The target was a putative kinase from an unclassified Luteibacter, possibly just one domain of the protein.

Target sequence: MEKDLDRPVAYLICGKVGSGKTTYATRLAAQTQAPVFSIDAWMATLFGADTPASGVGRPIDFAWYAERVDRCEAMIWELCKQQVAQHRSVVLDLGFLRMARRKKFVEWAAAAGADAQLHLLEVDITTRRERVAARNRLRTGTFSFAVTDEMFDFAETLFEPLDATEMHQVVPPVQVCRTA

Starting minibinder: KSENEGEIFIKLKDFLLEQLEKIEKKEGVDSEKYKITLQNIIELVKFYEETKDDEAIDRFLNVMF

In silico complex, binder last:
């Protein structure tokens, strides 16, 4: 019976730029037989053909992006609630740079009947820079941005460390996860 | 704008302003990079002043990075 099983889990994939979040999320989803929801994959699949090519002389349309990210996240969360109601876990690759965003999703998971687990990917900065540089040289996909050294440094300022409360929700075996 | 500036909005605006200064020094104010960067700043300010939605900017940055 479903009530004899462990509670469903919402896996929040956290990490800095170049830490391999999407690769890790995909592997975790396979291991746990849980669906993965990746916001950049949804944006690319649904709107990639409609996106003005960045870096080809066009400014960023913030309103266009904001509306579509909001629509994607709203639908993703509705699907997550359906999965949790069916006693199934979910993997969330939604970009958890800011503490307030992580805490909000932890609260949403609890309200939906799931336990939240934070999976923190810690990869040294030298390795992350090398991965980003290699990715830039291989450039594919309609929603990929080349991340310059300046953008990498800026991105480093965006990630808020987990506080003590959040660290209690981190799963220790995956704290030092190295991905391709 | 002056009463409700958000933390993420300020961080991104400051980053773009720093880039604008660097582009000016390297390529000049007539360069395409300068014009696009300036327009990005204008569009960002317009978006924030109309919405006051700092979380939307955060979500955009999560997609970018």
């Amino acid at each position: 019976m479903e009530k004899d099983l462990d509670r469903p889990v919402a896996y929040l994939i956290c990490g800095k730029v170049g830490s391999g979040k999407t690769t890790y999320a995909t592997r975790l989803a396979a291991q746990t037989q849980a669906p993965v929801f990746s916001i950049d994959a949804w944006m690319a699949t649904l709107f990639g053909a409609d996106t003005p090519a960045s870096g080809v002389g066009r400014p960023i349309d913030f309103a266009w992006y904001a509306e579509r990210v909001d629509r994607c996240e709203a639908m993703i969360w509705e699907l997550c609630k359906q999965q949790v109601a069916q006693h199934r876990s979910v993997v969330l690759d939604l970009g958890f740079l800011r503490m307030a965003r992580r805490k909000k999703f932890v609260e949403w998971a609890a309200a939906a009947g799931a336990d939240a687990q934070l999976h923190l990917l810690e990869v040294d900065i030298t390795t992350r820079r090398e991965r980003v540089a290699a990715r830039n040289r291989l450039r594919t996909g309609t929603f990929s941005f080349a991340v310059t050294d300046e953008m990498f440094d800026f991105a480093e300022t965006l990630f808020e460390p987990l506080d003590a409360t959040e660290m209690h929700q981190v799963v220790p075996p995956v704290q030092v996860c190295r991905t391709a | 704008k002056s009463e409700n500036e958000g933390e993420i909005f300020i961080k991104l605006k400051d980053f773009l302003l720093e880039q604008l200064e660097k582009i000016e020094k390297k390529e000049g104010v007539d360069s395409e990079k300068y014009k696009i960067t300036l327009q990005n700043i204008i569009e960002l300010v317009k978006f924030y002043e109309e919405t006051k939605d700092d979380e939307a900017i955060d979500r955009f940055l999560n997609v970018m990075f």

Every structure and outcome below is a computer prediction, and none has been checked by experiment.

## Step 1: Arg59 to Lys

Arg59, in the binder's third helix, lay against the target's Val69 and Glu73 and formed a salt bridge with Asp70. For Arg59 to Lys, the model expected binding to hold.

Lysine kept those contacts and added a salt bridge to Glu73, but also came near the target's positive Arg101 and Lys104. Either basic side chain apparently suited this acidic patch. The starting design remained the baseline.

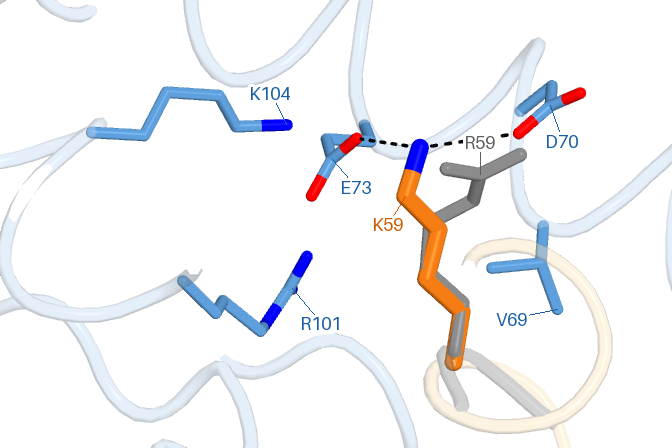
Arg59 to Lys beside target Val69, Asp70 and Glu73, with the old side chain in gray, the new one in orange and target residues in blue. In every panel, a dashed line is a polar contact in that particular model; a bond that most other predictions lack is treated as absent in the text.

## Step 2: Leu44 to Lys

Leu44, in the binder's second helix, rested on the target's Phe62. On a quick pass, the lysine seemed to hurt predicted binding badly.

The model could not place this variant with confidence, so its contacts could not be read. Plausibly, putting a charge against an aromatic ring cost water contacts that nothing repaid. Leucine stayed.

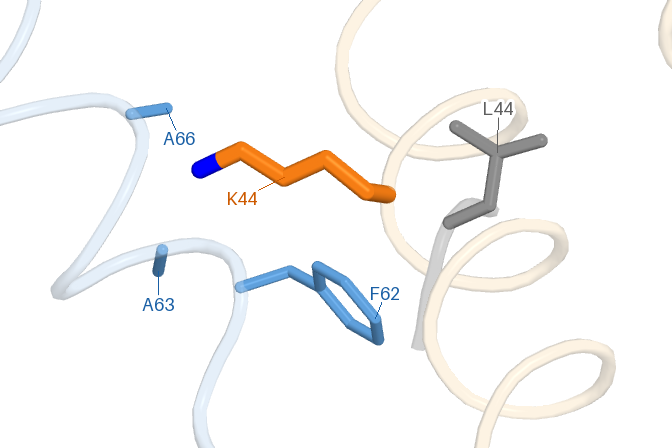
Leu44 to Lys, with target Phe62, Ala63 and Ala66.

## Step 3: Ile36 to Trp

Ile36, also in the second helix, touched only Gly57 in a target loop. The tryptophan variant probably bound the target better, according to the prediction.

Trp36 lay along the target's Ser54, Gly55 and Val56, reached Phe145, and hydrogen-bonded to the backbone at Gly55 and Arg58. Nearby, binder Gln39 gained a hydrogen bond to the backbone of Gly57. A glycine-rich loop leaves its backbone accessible, which likely suited a broad ring carrying a hydrogen-bond donor. This variant became the baseline.

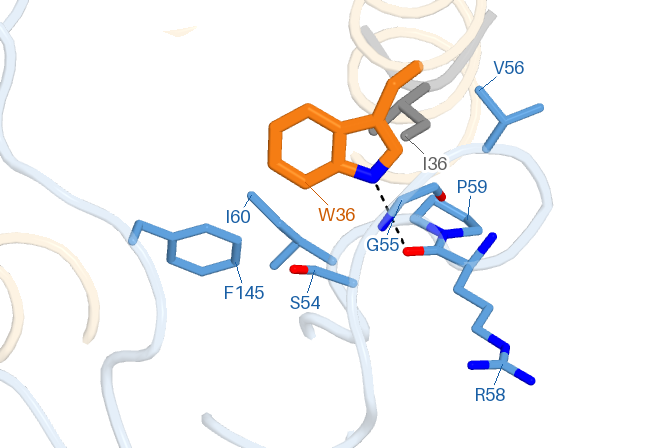
Ile36 to Trp, with target Ser54, Gly55, Val56, Arg58 and Phe145.

## Step 4: Asn40 to Phe

One turn along the binder's helix, Asn40 touched the target's Pro59 and Ile60 and hydrogen-bonded to the Ile60 backbone. In the model, phenylalanine here probably left the binder holding the target far less tightly.

The ring reached Ile60 and Phe62 but could not make the hydrogen bond. Binder Trp36 also lost its bond to Arg58 and its contact with Phe145. The extra bulk seemed to disturb the fit along the loop, and Asn40 was retained.

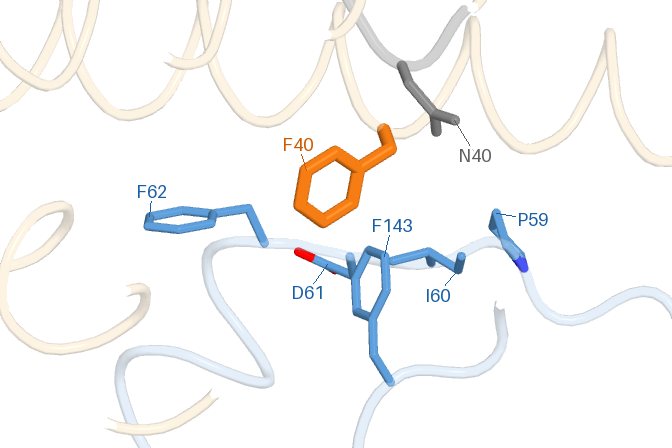
Asn40 to Phe, with target Pro59, Ile60 and Phe62.

## Step 5: Gln39 to Val

The binder's Gln39 contacted Val56 and Pro59 in the same target loop and bonded to the Gly57 backbone. With valine in its place, the model expected binding to fall sharply.

Val39 reached only Pro59, and binder Trp36 shifted, trading its bond to Gly55 for one to Gly57. Glutamine's length and amide probably helped hold the loop in position, and valine, which also favors helices less, offered neither. The baseline was unchanged.

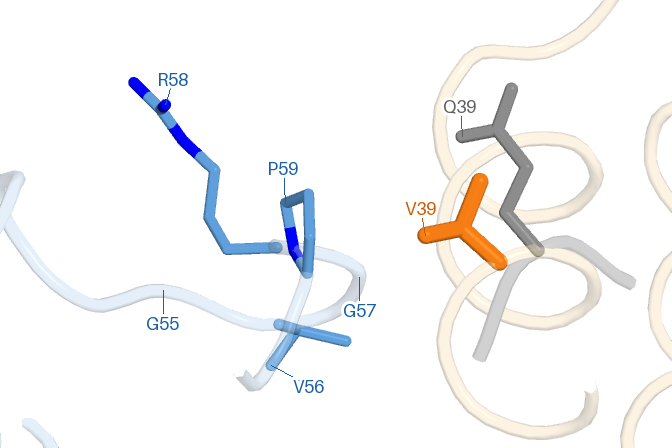
Gln39 to Val, with target Val56, Gly57 and Pro59.

## Step 6: Leu12 to Ser

Leu12, in the binder's first helix, leaned on the target's Phe154. At first look, serine seemed neutral for predicted binding.

Ser12 only grazed the ring, and binder Lys11 lost contact with it too. Several other binder residues still covered Phe154, which may explain why the loss was tolerated. With nothing gained, leucine stayed.

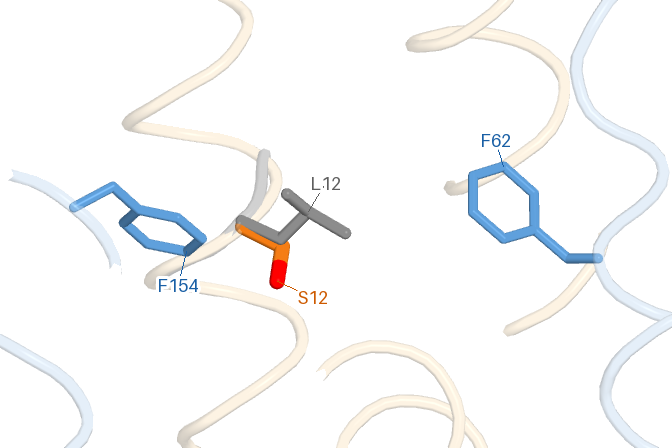
Leu12 to Ser, with target Phe62 and Phe154.

## Step 7: Ile8 to Tyr

Ile8, a turn earlier in that helix, sat against the target's Arg98. The tyrosine variant was predicted to bind about equally well.

Tyr8 kept that contact, reached the target's Leu158 and hydrogen-bonded to its backbone. Meanwhile, Arg98 swapped its salt-bridge partner from binder Glu7 to Asp54. The added contacts may have merely offset the rearrangement, and the mutation was not kept.

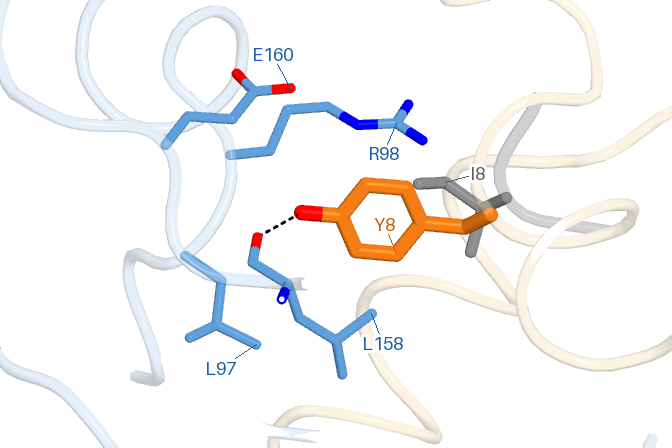
Ile8 to Tyr, with target Arg98 and Leu158.

## Step 8: Glu55 to Thr

Glu55, in the binder's third helix, only brushed the target's Lys104. Threonine probably left the binder attached just as tightly in the model.

Thr55 made no consistent contact with the target. An exposed, marginal charge pair is often worth little, which would fit this result. The baseline kept Glu55.

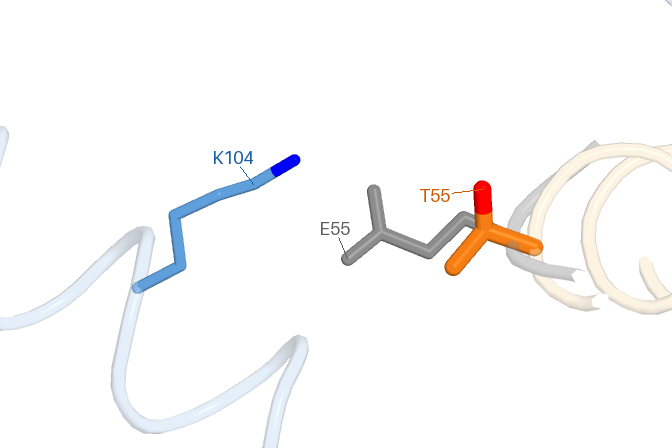
Glu55 to Thr, with target Lys104.

## Step 9: Lys11 to Met

Lys11, in the binder's first helix, lay against the target's Phe154. For Lys11 to Met, the model expected binding to rise.

Met11 touched both Phe154 and Leu158, although binder Ile8 slipped off Arg98. Methionine resembles lysine in length and flexibility but has no charge, so it likely suited this nonpolar patch near the positive Arg98. It joined Trp36 in the baseline.

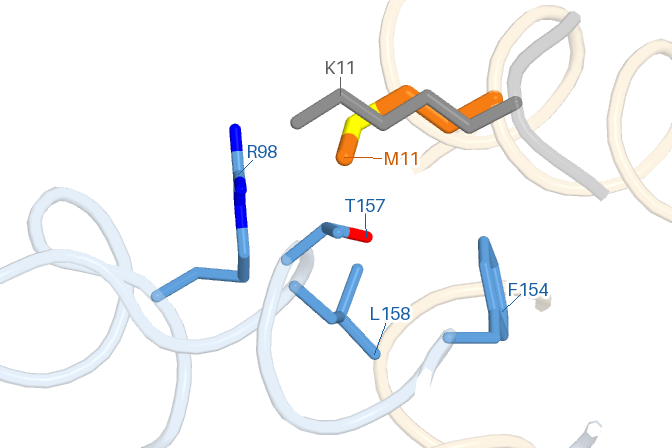
Lys11 to Met, with target Arg98, Phe154 and Leu158.

## Step 10: Phe60 to Ile

The binder's Phe60, in the third helix, nestled among the target's Ile60, Phe62, Tyr65 and Phe145. A quick read on isoleucine suggested no real change in predicted binding.

The smaller side chain kept Phe62 and Tyr65 and picked up Ala66, while losing the other two partners. The site apparently did not require an aromatic ring. Phenylalanine remained.

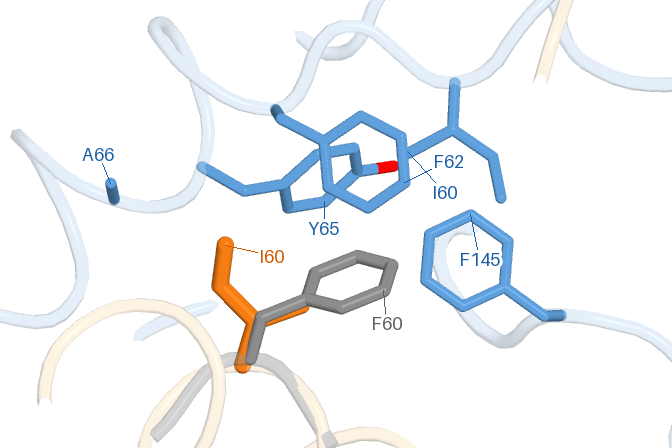
Binder Phe60 to Ile, with target Ile60, Phe62, Tyr65, Ala66 and Phe145.

## Step 11: Phe60 to Met

The same binder residue, with the same four target neighbors, was next changed to methionine. This variant probably bound about as well as the baseline, by the model's estimate.

Met60 touched Phe62, Tyr65 and Ala66, just as isoleucine had. Aromatic, branched and unbranched side chains had all served, suggesting that nonpolar character mattered more than shape. Phe60 again stayed.

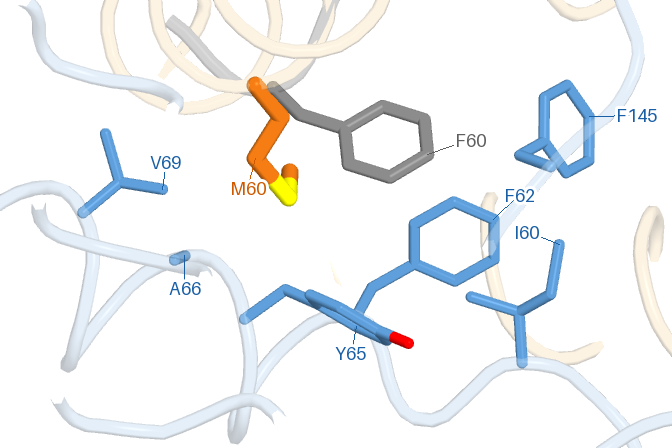
Binder Phe60 to Met, with target Phe62, Tyr65 and Ala66.

## Step 12: Met11 to Ile

The binder's Met11 spanned the target's Phe154 and Leu158. Isoleucine likely left the modelled binding just as tight.

Ile11 contacted only Phe154. Since giving up Leu158 cost nothing evident, the gain in step 9 probably came more from replacing lysine with a nonpolar residue than from that extra contact. Met11 was retained.

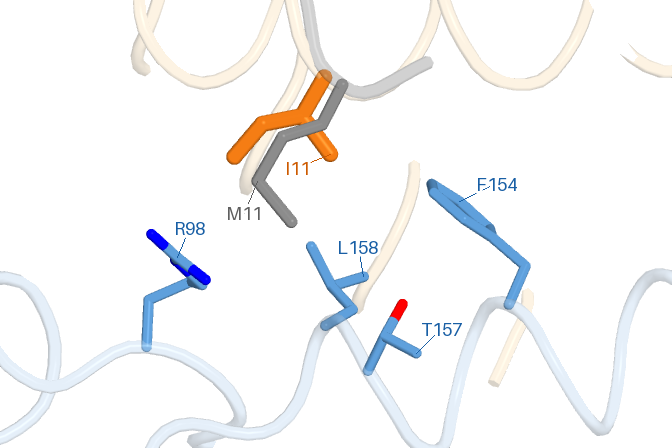
Met11 to Ile, with target Phe154 and Leu158.

## Step 13: Phe47 to Lys

Phe47, in the binder's second helix, covered Phe62, Ala63 and Ala66 on a target helix. With lysine there, the model expected binding to drop steeply.

Lys47 made only glancing contact with Ala63, and the more distant binder residues Glu7 and Met11 lost their holds on Arg98 and Phe154. The patch offered a charge little to pair with, and uncovering it may have shifted the whole binder. The mutation was dropped.

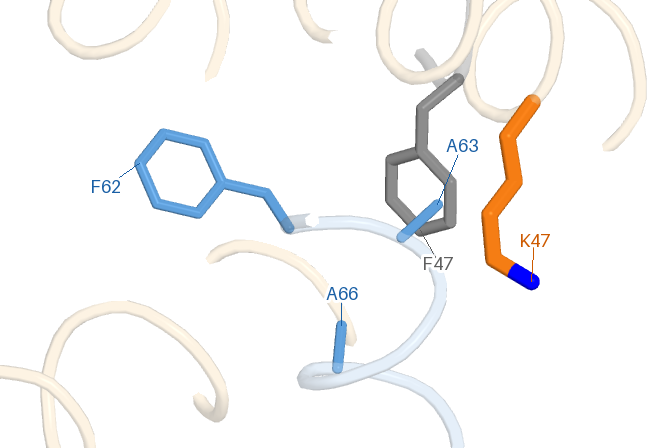
Phe47 to Lys, with target Phe62, Ala63 and Ala66.

## Step 14: Met11 to Arg and Phe47 to Leu

Two binder residues changed together: Met11, which touched the target's Phe154 and Leu158, and Phe47, which touched Phe62, Ala63 and Ala66. At a glance, the pair seemed to hurt predicted binding severely.

Arg11 only skimmed Phe154, Thr157, Leu158 and Glu160, while Leu47 fell short of Ala66. Binder Asn62 also lost its hydrogen bond to the Leu97 backbone. Restoring a charge at position 11 and shrinking position 47 were both plausible causes, but neither was tested alone. Neither was kept.

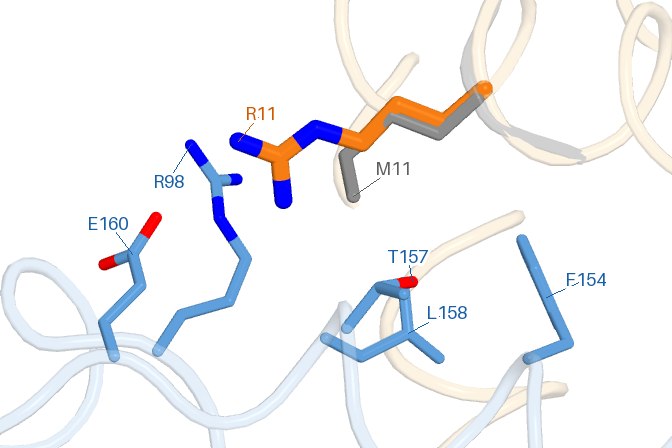
Met11 to Arg, with target Phe154, Thr157, Leu158 and Glu160.

## Step 15: Asp53 to Arg and Val63 to Leu

Asp53, in a binder loop, had no stable target contact, though it had been near the target's Asp70 in the starting design. Val63, in the third helix, touched the target's Ile39, Val69 and Phe143. The double variant probably bound better, the model indicated.

Arg53 formed a salt bridge with Asp70, and binder Arg59 added one with Glu73. Leu63 kept Ile39 and exchanged its other partners for Asp40 and Met43. Better charge matching and leucine's longer reach could each have helped, but their shares could not be separated. Both entered the baseline.

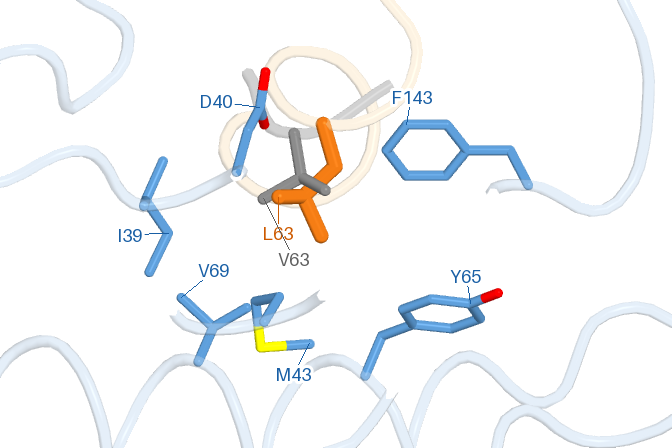
Val63 to Leu, with target Ile39, Asp40, Met43, Val69 and Phe143.

## Step 16: Glu32 to Ile and Arg53 to Trp

Glu32, in the binder's second helix, rested against the target's Val56, and Arg53 paired with Asp70. Together, the two mutations were predicted to leave the binder gripping far less tightly.

Ile32 had no lasting target contact, and Trp53 lay against Asp70 without a salt bridge. Binder Lys35 and Trp36 also lost Val56 and Ser54, respectively. The missing charge pair, the disturbed loop contacts or both could have been responsible. The baseline stood.

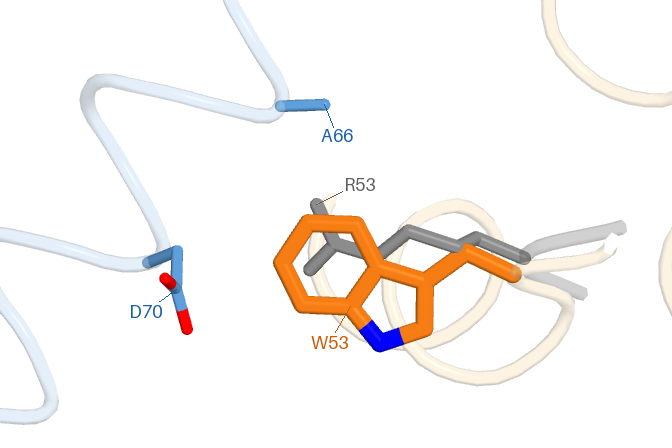
Arg53 to Trp, with target Ala66 and Asp70.

## Step 17: Ile8 to Glu

In this baseline, the binder's Ile8 was back against the target's Arg98. For Ile8 to Glu, the model expected binding to fall a long way.

Glu8 did form a salt bridge with Arg98, so the local contacts did not explain the result. Elsewhere, binder Met11 lost Phe154, Gln19 lost Glu150, and Trp36 lost its bond to Arg58. Since tyrosine had been tolerated, this position may need a largely nonpolar side chain to keep the first helix seated. Isoleucine stayed.

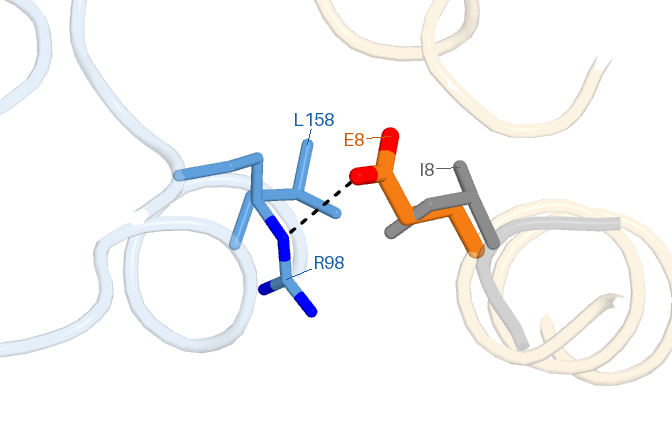
Ile8 to Glu, with target Arg98 and Leu158.

## What the predictions favor

The best design came from step 15 and carried Lys11 to Met, Ile36 to Trp, Asp53 to Arg and Val63 to Leu. It was predicted to bind far better than the starting design, with a confidently modelled interface.

Final sequence: KSENEGEIFIMLKDFLLEQLEKIEKKEGVDSEKYKWTLQNIIELVKFYEETKRDEAIDRFLNLMF

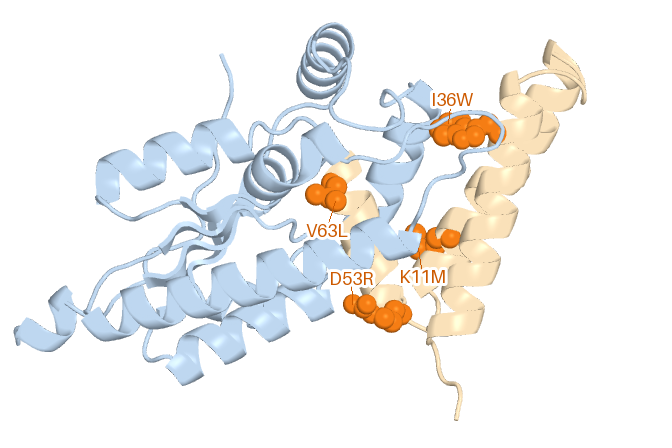
The whole final complex, with the target in pale blue, the binder in pale orange and side chains that differ from the start as orange spheres.

Along the target loop from Ser54 to Ile60, the predictions favored binder side chains that hydrogen-bond to backbone: Trp36, Gln39 and Asn40. Around the target's Phe62, they favored nonpolar cover from Leu44, Phe47 and position 60, where Phe, Ile and Met all served. Against Phe154, position 11 did best with Met or Ile. Binder Phe15, Leu61, Met64 and Phe65 also lined the region around Met151 and Phe154, but were never varied.

The target's Asp70 and Glu73 suited Arg or Lys at binder position 59. Arg53 and Leu63 were favored as a pair, while positions 12 and 55 tolerated small polar residues.

The mutations to avoid, by these predictions, were lysine at binder position 44 or 47, glutamate at position 8 despite its salt bridge, and nonpolar replacements that stripped the backbone hydrogen bonds from Gln39 or Asn40.